Antibody Fv variants against the protease Prp

The target was the ribosomal processing cysteine protease Prp from Eubacteriales: MIQITIYKKPDNQYKGFQVIGHADSVEEGADLVCCSVSVLTINLVNSLDTFTDDEFEVTEQEELGLVQVTFKNPLSDKALLLMDSFDLGVHSIEEQYDIWLKVITREV

The starting Fv, with its heavy chain (HC) and light chain (LC) each numbered sequentially, was: VH: QVQLVQSGAEVKKPGSSVKVSCKASGGTFDDYSYHWVRQAPGQGLEYLGYIWPFNDFTNYNEKFKGRVTITADKSTSTAYMELSSLRSEDTAVYYCARDGPSKGYDKFAYWGQGTMVTVSS VL: DVVMTQSPLSLPVTLGQPASISCRSSQSLEGPFLLKYLYWFQQRPGQSPRRLIYKVSNRDSGVPDRFSGSGSGTDFTLKISRVEAEDVGVYYCMQSRHDPYTFGQGTKLEIK

Folding the sequences together gives this model.
């Protein structure tokens, strides 16, 4: 199972996120979820780096299926849009494929 | 100004444990990952693992798994590394390091002063 | 573990002359992210390591512009255009692409 945790401050601003895990095996749909989450995550990190000046830390560990990001400051309008798009996308996948993907929002 | 201040030198017997502290200042403690690296006398650098205090996520070099524990105390802005079942080959200077503020992979931007741990009979 | 191989291991240099240190990884450091995973550290005698270069080619604040980093894939280079007496020490490359993070064995730079 893949777990995505989206961290928000009490004022509803994004603080960071963690993607961890793999969808199990060769079961039908598992490959689709793995690829979909990977593309959304890679595109988000690359877009934050390319199109924004926002400061963020990223840590990646391929063996764990891990990507984790911490934002250093309140998000710019561009970064907020990118995060809202990511949030929308991963919840849409979870709605269809909740056996392989769990999305959690946590206040910090 | 970022500073990482480590606990003082220690002399330990084989089979015991050591816990090294790393107090951070100059930033929001749990916004960054903290790493531990060691250097045996006259040798190169060897990675032990890290903690992300934001959610207490840890990852350890498999070589040390089962003997190393990395923790953090957000209330004191302090990271800790504990190494158990000490052997003479664990004699080294132990460093903590913190990631930097730049975008992406800004690893090991700031280093502590190091803590000498001597393991001898 | 990814092996980082530095060459040379000992680098005697005349003051004012250029120096070059090679770092080769046993696996590619490329990935799907646009991120870079190669770092250079300097350790002067009796001191903690100090980061010189992050993400292959970015100099840290306070690092003189005579230091430069380059490379991709498996092959990376640190260059010093004109060696000064303060450059004496051991230089390490490090990769953060693969778990665990690994360092090169070090290159000791000396003035001859």
């Amino acid at each position: 199972m893949i777990q995505i945790t989206i961290y928000k401050k009490p004022d509803n601003q994004y603080k960071g996120f963690q993607v961890i895990g793999h969808a199990d095996s060769v079961e039908e749909g598992a490959d689709l979820v793995c690829c979909s989450v990977s593309v959304l995550t890679i595109n988000l990190v690359n877009s934050l780096d390319t199109f924004t000046d926002d400061e963020f830390e990223v840590t990646e560990q391929e063996e764990l299926g891990l990507v984790q990001v911490t934002f250093k400051n309140p998000l710019s309008d561009k970064a907020l849009l990118l995060m809202d798009s990511f949030d929308l996308g991963v919840h849409s996948i979870e709605e269809q494929y909740d056996i392989w993907l769990k999305v959690i929002t946590r206040e910090v | 100004q970022v500073q990482l201040v480590q606990s003082g030198a220690e002399v330990k017997k084989p089979g015991s444990s050591v816990k090294v502290s790393c107090k951070a200042s100059g930033g929001t403690f749990d916004d960054y990952s903290y790493h531990w690296v060691r250097q045996a006398p006259g040798q190169g650098l060897e990675y032990l693992g890290y903690i992300w205090p934001f959610n207490d996520f840890t990852n350890y070099n498999e070589k040390f798994k089962g003997r190393v524990t990395i923790t953090a105390d957000k209330s004191t802005s302090t990271a800790y590394m504990e190494l158990s079942s000490l052997r003479s080959e664990d004699t080294a200077v132990y460093y903590c390091a913190r990631d930097g503020p730049s975008k992406g992979y800004d690893k090991f931007a700031y280093w502590g002063q190091g803590t000498m741990v001597t393991v001898s009979s | 573990d990814v092996v980082m191989t530095q060459s040379p291991l000992s680098l005697p240099v005349t003051l004012g002359q250029p120096a070059s240190i090679s770092c080769r990884s046993s696996q590619s450091l490329e990935g799907p992210f646009l991120l870079k995973y190669l770092y250079w550290f300097q350790q002067r005698p009796g001191q903690s390591p100090r980061r010189l270069i992050y993400k292959v080619s970015n100099r840290d604040s306070g690092v003189p512009d005579r230091f430069s980093g380059s490379g991709s894939g498996t092959d990376f280079t640190l260059k010093i255009s004109r060696v000064e007496a303060e450059d004496v020490g051991v230089y390490y490359c490090m990769q953060s692409r693969h778990d665990p993070y690994t360092f090169g064995q070090g290159t000791k730079l000396e003035i001859k």

Every structure and effect reported here comes from computational prediction, not measurement.

The first variant, LC Y37→S in CDR-L1, gave a predicted gain over the starting design. The tyrosine had hydrogen-bonded to target E60, whereas the serine made no lasting contact. E60 instead took a hydrogen bond from HC Y105 and a salt bridge from LC R97, and LC L35 settled against target D49. Removing the ring may have let its neighbors fit the target better. The edit was carried forward.

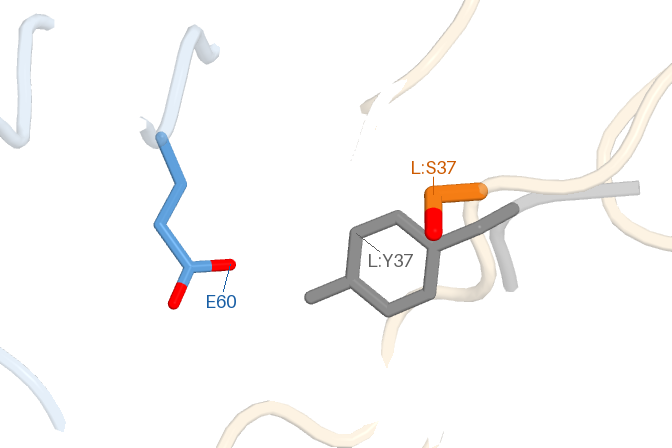
LC Y37→S beside target E60, with the old side chain in gray, the new one in orange and the target in blue. In every panel, a dashed line is a polar contact in that particular model; a bond that most other predictions lack is treated as absent in the text.

LC F33→L, also in CDR-L1, left the prediction about level with the best design so far. The phenylalanine lay against I42 and V45 on a target helix and E60 and V67 on the target's strands. Leucine kept these contacts except for V67, and LC L35 picked up target V58. A smaller hydrophobic side chain seemed adequate, but it offered no advantage and F33 stayed.

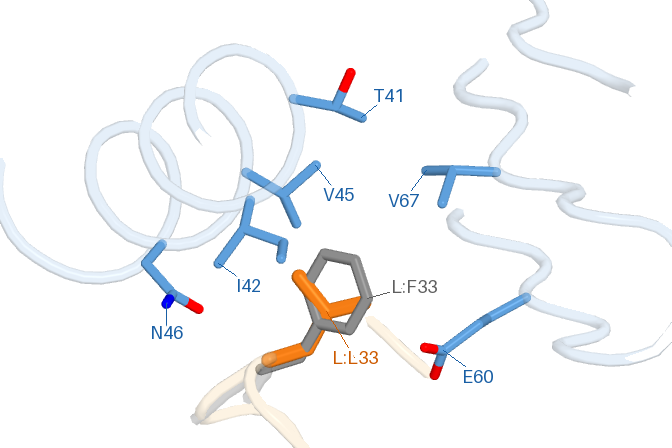
LC F33→L among target I42, V45, E60 and V67.

Shortening the same side chain further with LC F33→V brought a predicted loss. Valine still touched target I42 and E60 but reached neither V45 nor V67. Since leucine had given up V67 without penalty, the missing contact with V45 was the likelier cause.

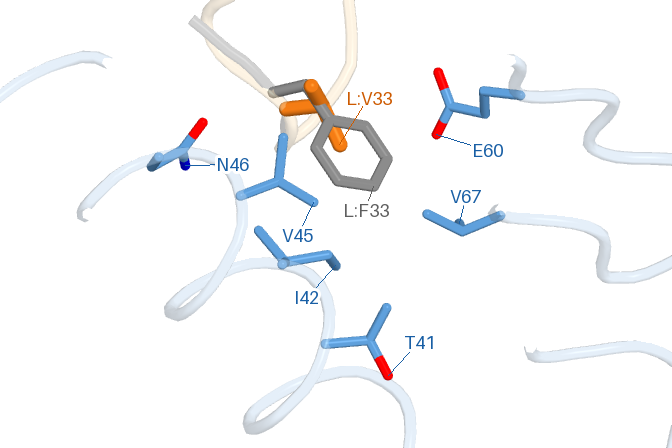
LC F33→V with target I42, V45, E60 and V67.

LC F33→R also came out as a predicted loss. Arginine rested against target I42 and E60 and formed a salt bridge with the latter, while LC R97 added a backbone hydrogen bond with target E62. Contact with target V45 and V67 was again missing. The new polar bonds apparently did not make up for leaving that nonpolar patch.

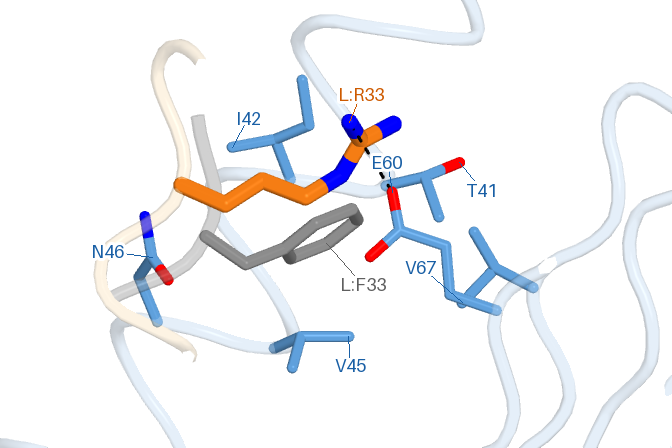
LC F33→R near target I42, V45, E60 and V67.

In CDR-L3, LC R97→K made no appreciable difference to the prediction. Arginine had formed salt bridges with target E60 and E62, and lysine retained only the one to E60. The bridge to E62 therefore appeared to contribute little. The edit was not kept.

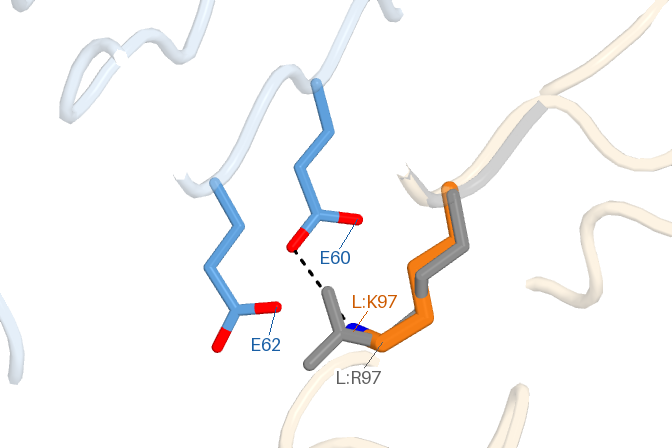
LC R97→K beside target E60 and E62.

HC Y32→N in CDR-H1 produced a large predicted gain. The tyrosine had leaned against K72 in a target loop, and the asparagine hydrogen-bonded to that lysine instead. CDR-H2 adjusted too: HC W52 moved its hydrogen bond from target T70 to T59 and met target E57, while HC F54 reached target Q68. An amide oxygen is a good acceptor for a lysine's amino group, and the smaller residue may also have let the adjacent loop seat better. This variant, which retained LC S37, became the best design so far.

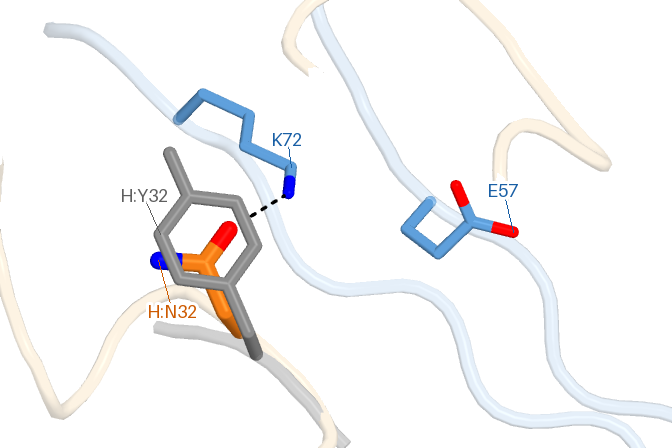
HC Y32→N with target E57 and K72.

A predicted gain followed from HC F57→L in CDR-H2. Phenylalanine had spread across target Q18, I20 and L66, whereas leucine touched only L66. New backbone hydrogen bonds linked HC D30 to target K15, HC T58 to target Q61 and LC D99 to target E62. In exchange, HC W52 left target Q68, LC D99 left Q61, and HC K107 lost its hydrogen bond to target T59. The benefit may have come from this wider resettling around a less bulky residue. The edit joined LC S37 and HC N32 in the best design so far.

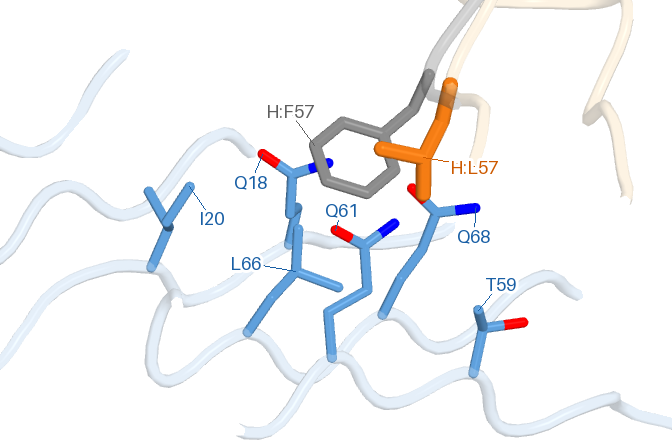
HC F57→L among target Q18, I20, Q61 and L66.

HC W52→Q, in the same loop, led to a predicted loss. Tryptophan had covered E57 and T70 on the target's strands while hydrogen-bonding to target T59. Glutamine bonded to T59 and to target Q68, but the ring's packing was gone. HC F54 also lost touch with Q68, and HC D30 lost its bond to target K15. Hydrogen bonding alone seemed a poor substitute for a broad aromatic face, and W52 stayed.

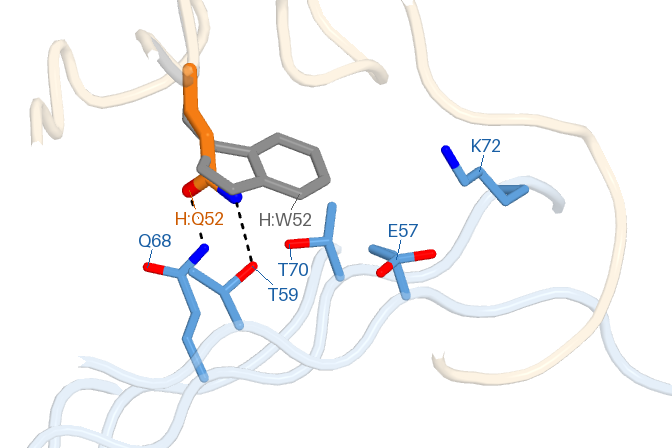
HC W52→Q with target E57, T59, Q68 and T70.

With HC G104→Y in CDR-H3, the predicted loss was large. Glycine's backbone had hydrogen-bonded to the backbone of target strand residue F56. Tyrosine preserved that bond and added contacts with target V45, D49, F56, E57 and V58, but HC K103 and LC L35 both came away from F56. The contacts alone did not explain so large a loss. The ring may have crowded its neighbors, or the loop may have needed a backbone shape that glycine adopts more easily.

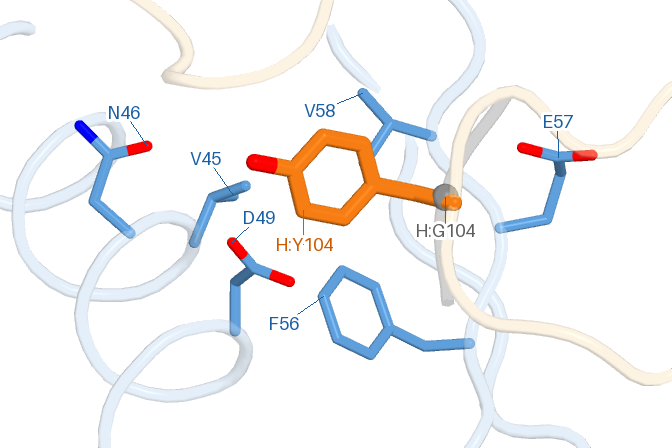
HC G104→Y among target V45, D49, F56, E57 and V58.

One position earlier, HC K103→Y registered a predicted loss. The lysine had donated hydrogen bonds to the backbone of target D49 and T52, where a helix gives way to a loop, and had lain along target D53 and F56. Tyrosine touched target D49, E55 and F56 without making those bonds, and added contact between HC W52 and target T59 did not compensate. Backbone carbonyls at the end of a helix suit a positive amino group, which probably favored lysine.

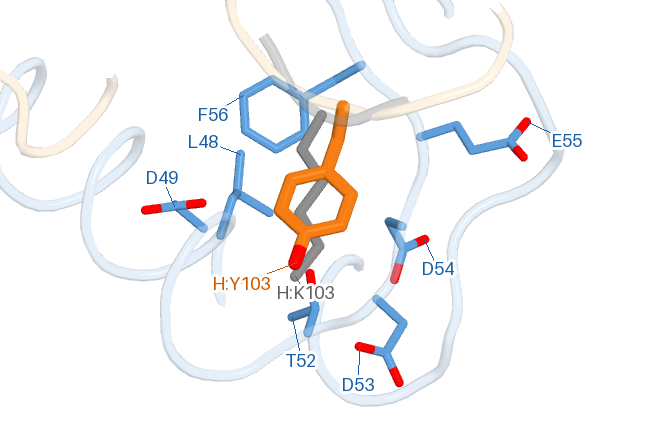
HC K103→Y near target D49, T52, D53, E55 and F56.

HC Y105→N, also in CDR-H3, was predicted to be about neutral. Asparagine kept the backbone hydrogen bond to target E57 but gave up the tyrosine's contact with target V58 and its hydrogen bond to target E60. LC L35 took over at V58, HC K107 pressed against E57, and the HC G100 backbone bonded to target K72. These adjustments may have offset the missing ring. Y105 was retained.

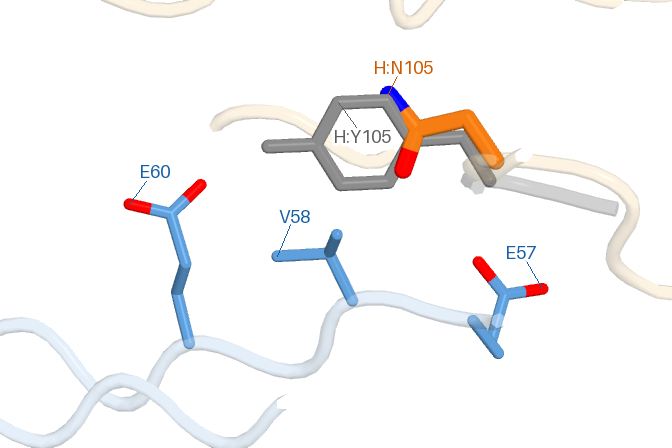
HC Y105→N beside target E57, V58 and E60.

HC Y105→H likewise showed neither a predicted gain nor a loss, and was not adopted. Histidine held only the backbone bond to target E57, while LC L35 again met target V58 and HC K107 lay against E57. The backbone bond was common to tyrosine, asparagine and histidine, suggesting that the side chain and its bond to target E60 were dispensable.

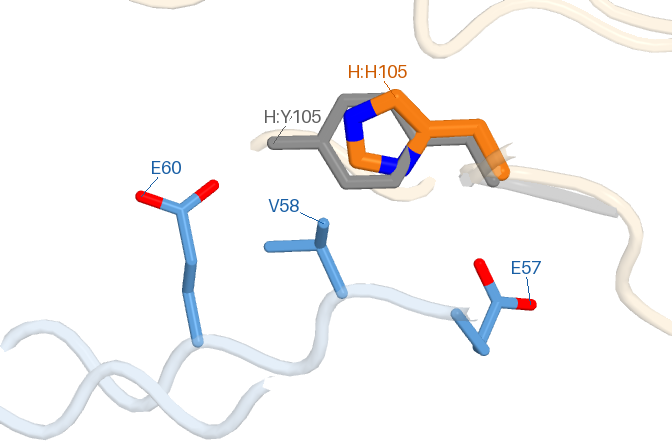
HC Y105→H beside target E57, V58 and E60.

Back in CDR-H2, HC F54→A caused a large predicted loss. The phenylalanine had nestled among target Y7, K15, Q68 and V108, and alanine held on to none of them. HC N55 also stopped resting against Y7, HC D30 lost its bond to K15, and LC L35 left target F56. The ring probably served as an anchor, covering aromatic and aliphatic surface that a methyl group could not reach.

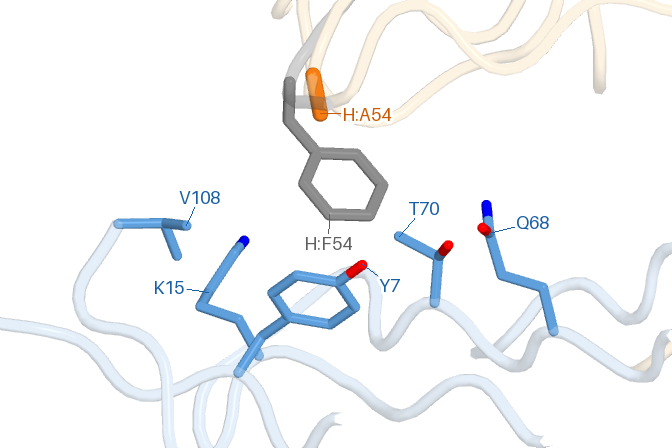
HC F54→A among target Y7, K15, Q68 and V108.

The prediction hardly moved with HC N59→S, further along CDR-H2. Asparagine had sat against target Q61, and the shorter serine only grazed it, with no changes elsewhere. That contact appeared to carry little weight, and the best design so far stood.

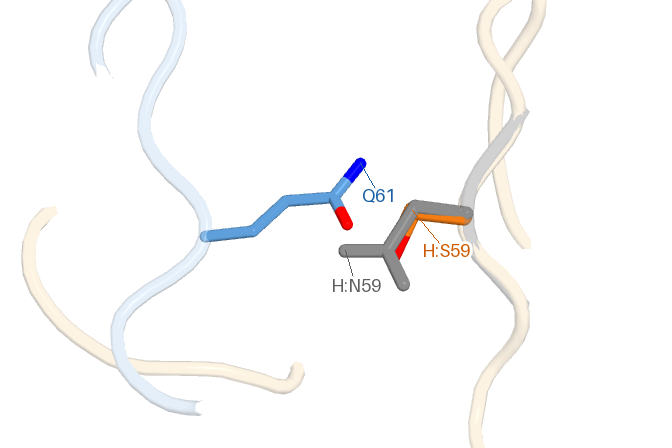
HC N59→S next to target Q61.

LC F33→M in CDR-L1 roughly tied with the best design so far in the prediction and was not kept. Methionine retained the phenylalanine's contacts with target V45 and V67 but not those with I42 and E60. LC L35 shifted from target F56 toward V45 and V58. As with leucine, a hydrophobic side chain that still reached V45 seemed sufficient.

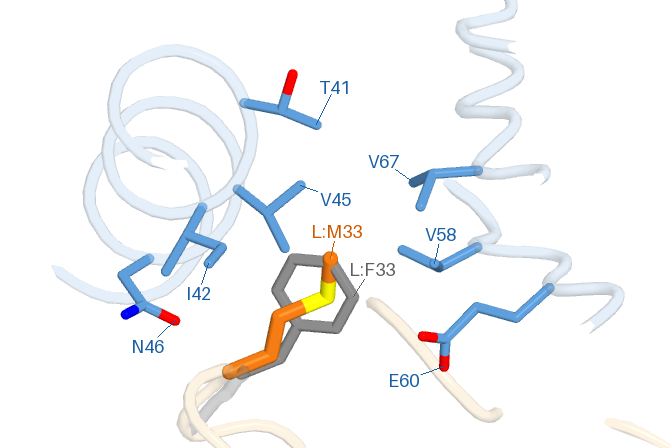
LC F33→M with target I42, V45, V58, E60 and V67.

LC R97→K, repeated now that HC N32 and L57 were in place, again brought no clear predicted change. In this background the arginine only brushed target E60 and E62, while lysine formed a salt bridge with E60. Such a bridge can be worth little once the cost of stripping water from its charges is paid, which may have applied here. R97 remained.

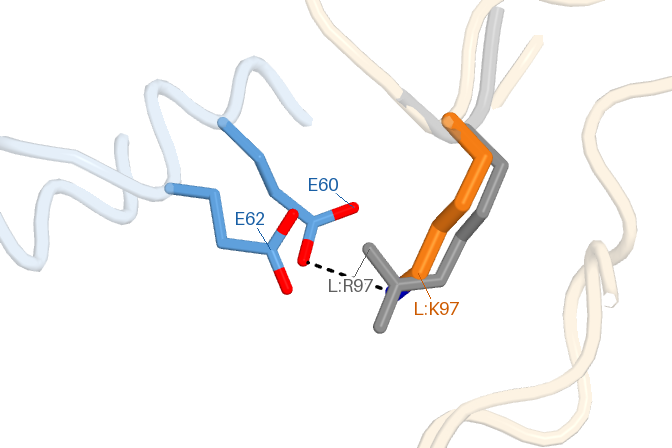
LC R97→K with target E60 and E62.

For LC F33→Y, the predicted outcome was essentially unchanged, so F33 stayed. Tyrosine lay against target I42, V45 and E60 but lost the phenylalanine's contact with V67. Across this position, leucine, methionine and tyrosine all reached V45 and matched phenylalanine, whereas valine and arginine did neither.

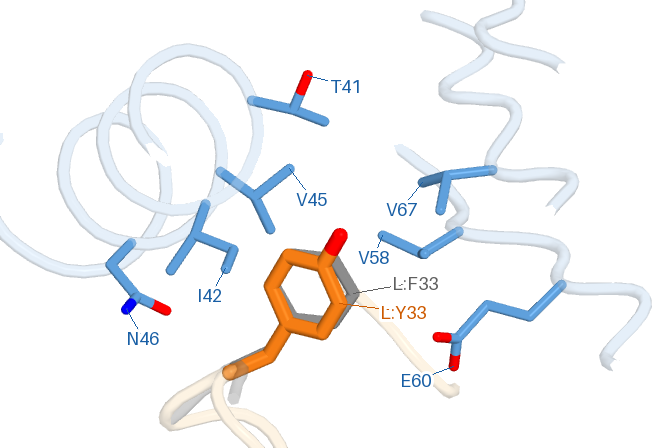
LC F33→Y among target I42, V45, E60 and V67.

The best design overall was LC Y37→S + HC Y32→N + HC F57→L, a large predicted gain over the start with a confidently modelled interface. Its sequence was: VH: QVQLVQSGAEVKKPGSSVKVSCKASGGTFDDNSYHWVRQAPGQGLEYLGYIWPFNDLTNYNEKFKGRVTITADKSTSTAYMELSSLRSEDTAVYYCARDGPSKGYDKFAYWGQGTMVTVSS VL: DVVMTQSPLSLPVTLGQPASISCRSSQSLEGPFLLKSLYWFQQRPGQSPRRLIYKVSNRDSGVPDRFSGSGSGTDFTLKISRVEAEDVGVYYCMQSRHDPYTFGQGTKLEIK

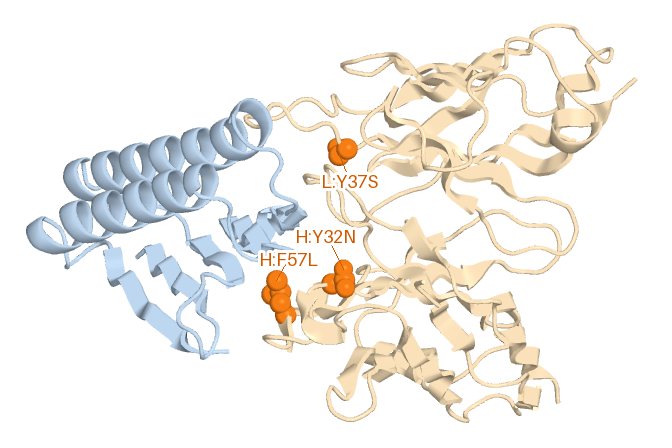
The whole final complex, with the target in pale blue, the binder in pale orange and the side chains from LC Y37→S + HC Y32→N + HC F57→L as orange spheres.

The predictions favored a binder that laid aromatic side chains on the target's strands, with HC F54 against target Y7, K15, Q68 and nearby V108, and HC W52 over target E57, T59 and T70. In CDR-H3 they favored glycine at HC 104, paired with the backbone of target F56, and lysine at HC 103, bonded to the backbone of target D49 and T52. LC 33 appeared to need a largely hydrophobic side chain long enough to reach target V45. Smaller residues did better than rings elsewhere: asparagine at HC 32 facing target K72, leucine at HC 57 on target L66, and serine at LC 37 near target E60. HC 59, HC 105 and LC 97 tolerated the replacements tried. The predictions argued against removing the rings at HC 52 and 54, adding bulk at HC 104, trading the lysine at HC 103 for a ring, and placing a short or charged side chain at LC 33.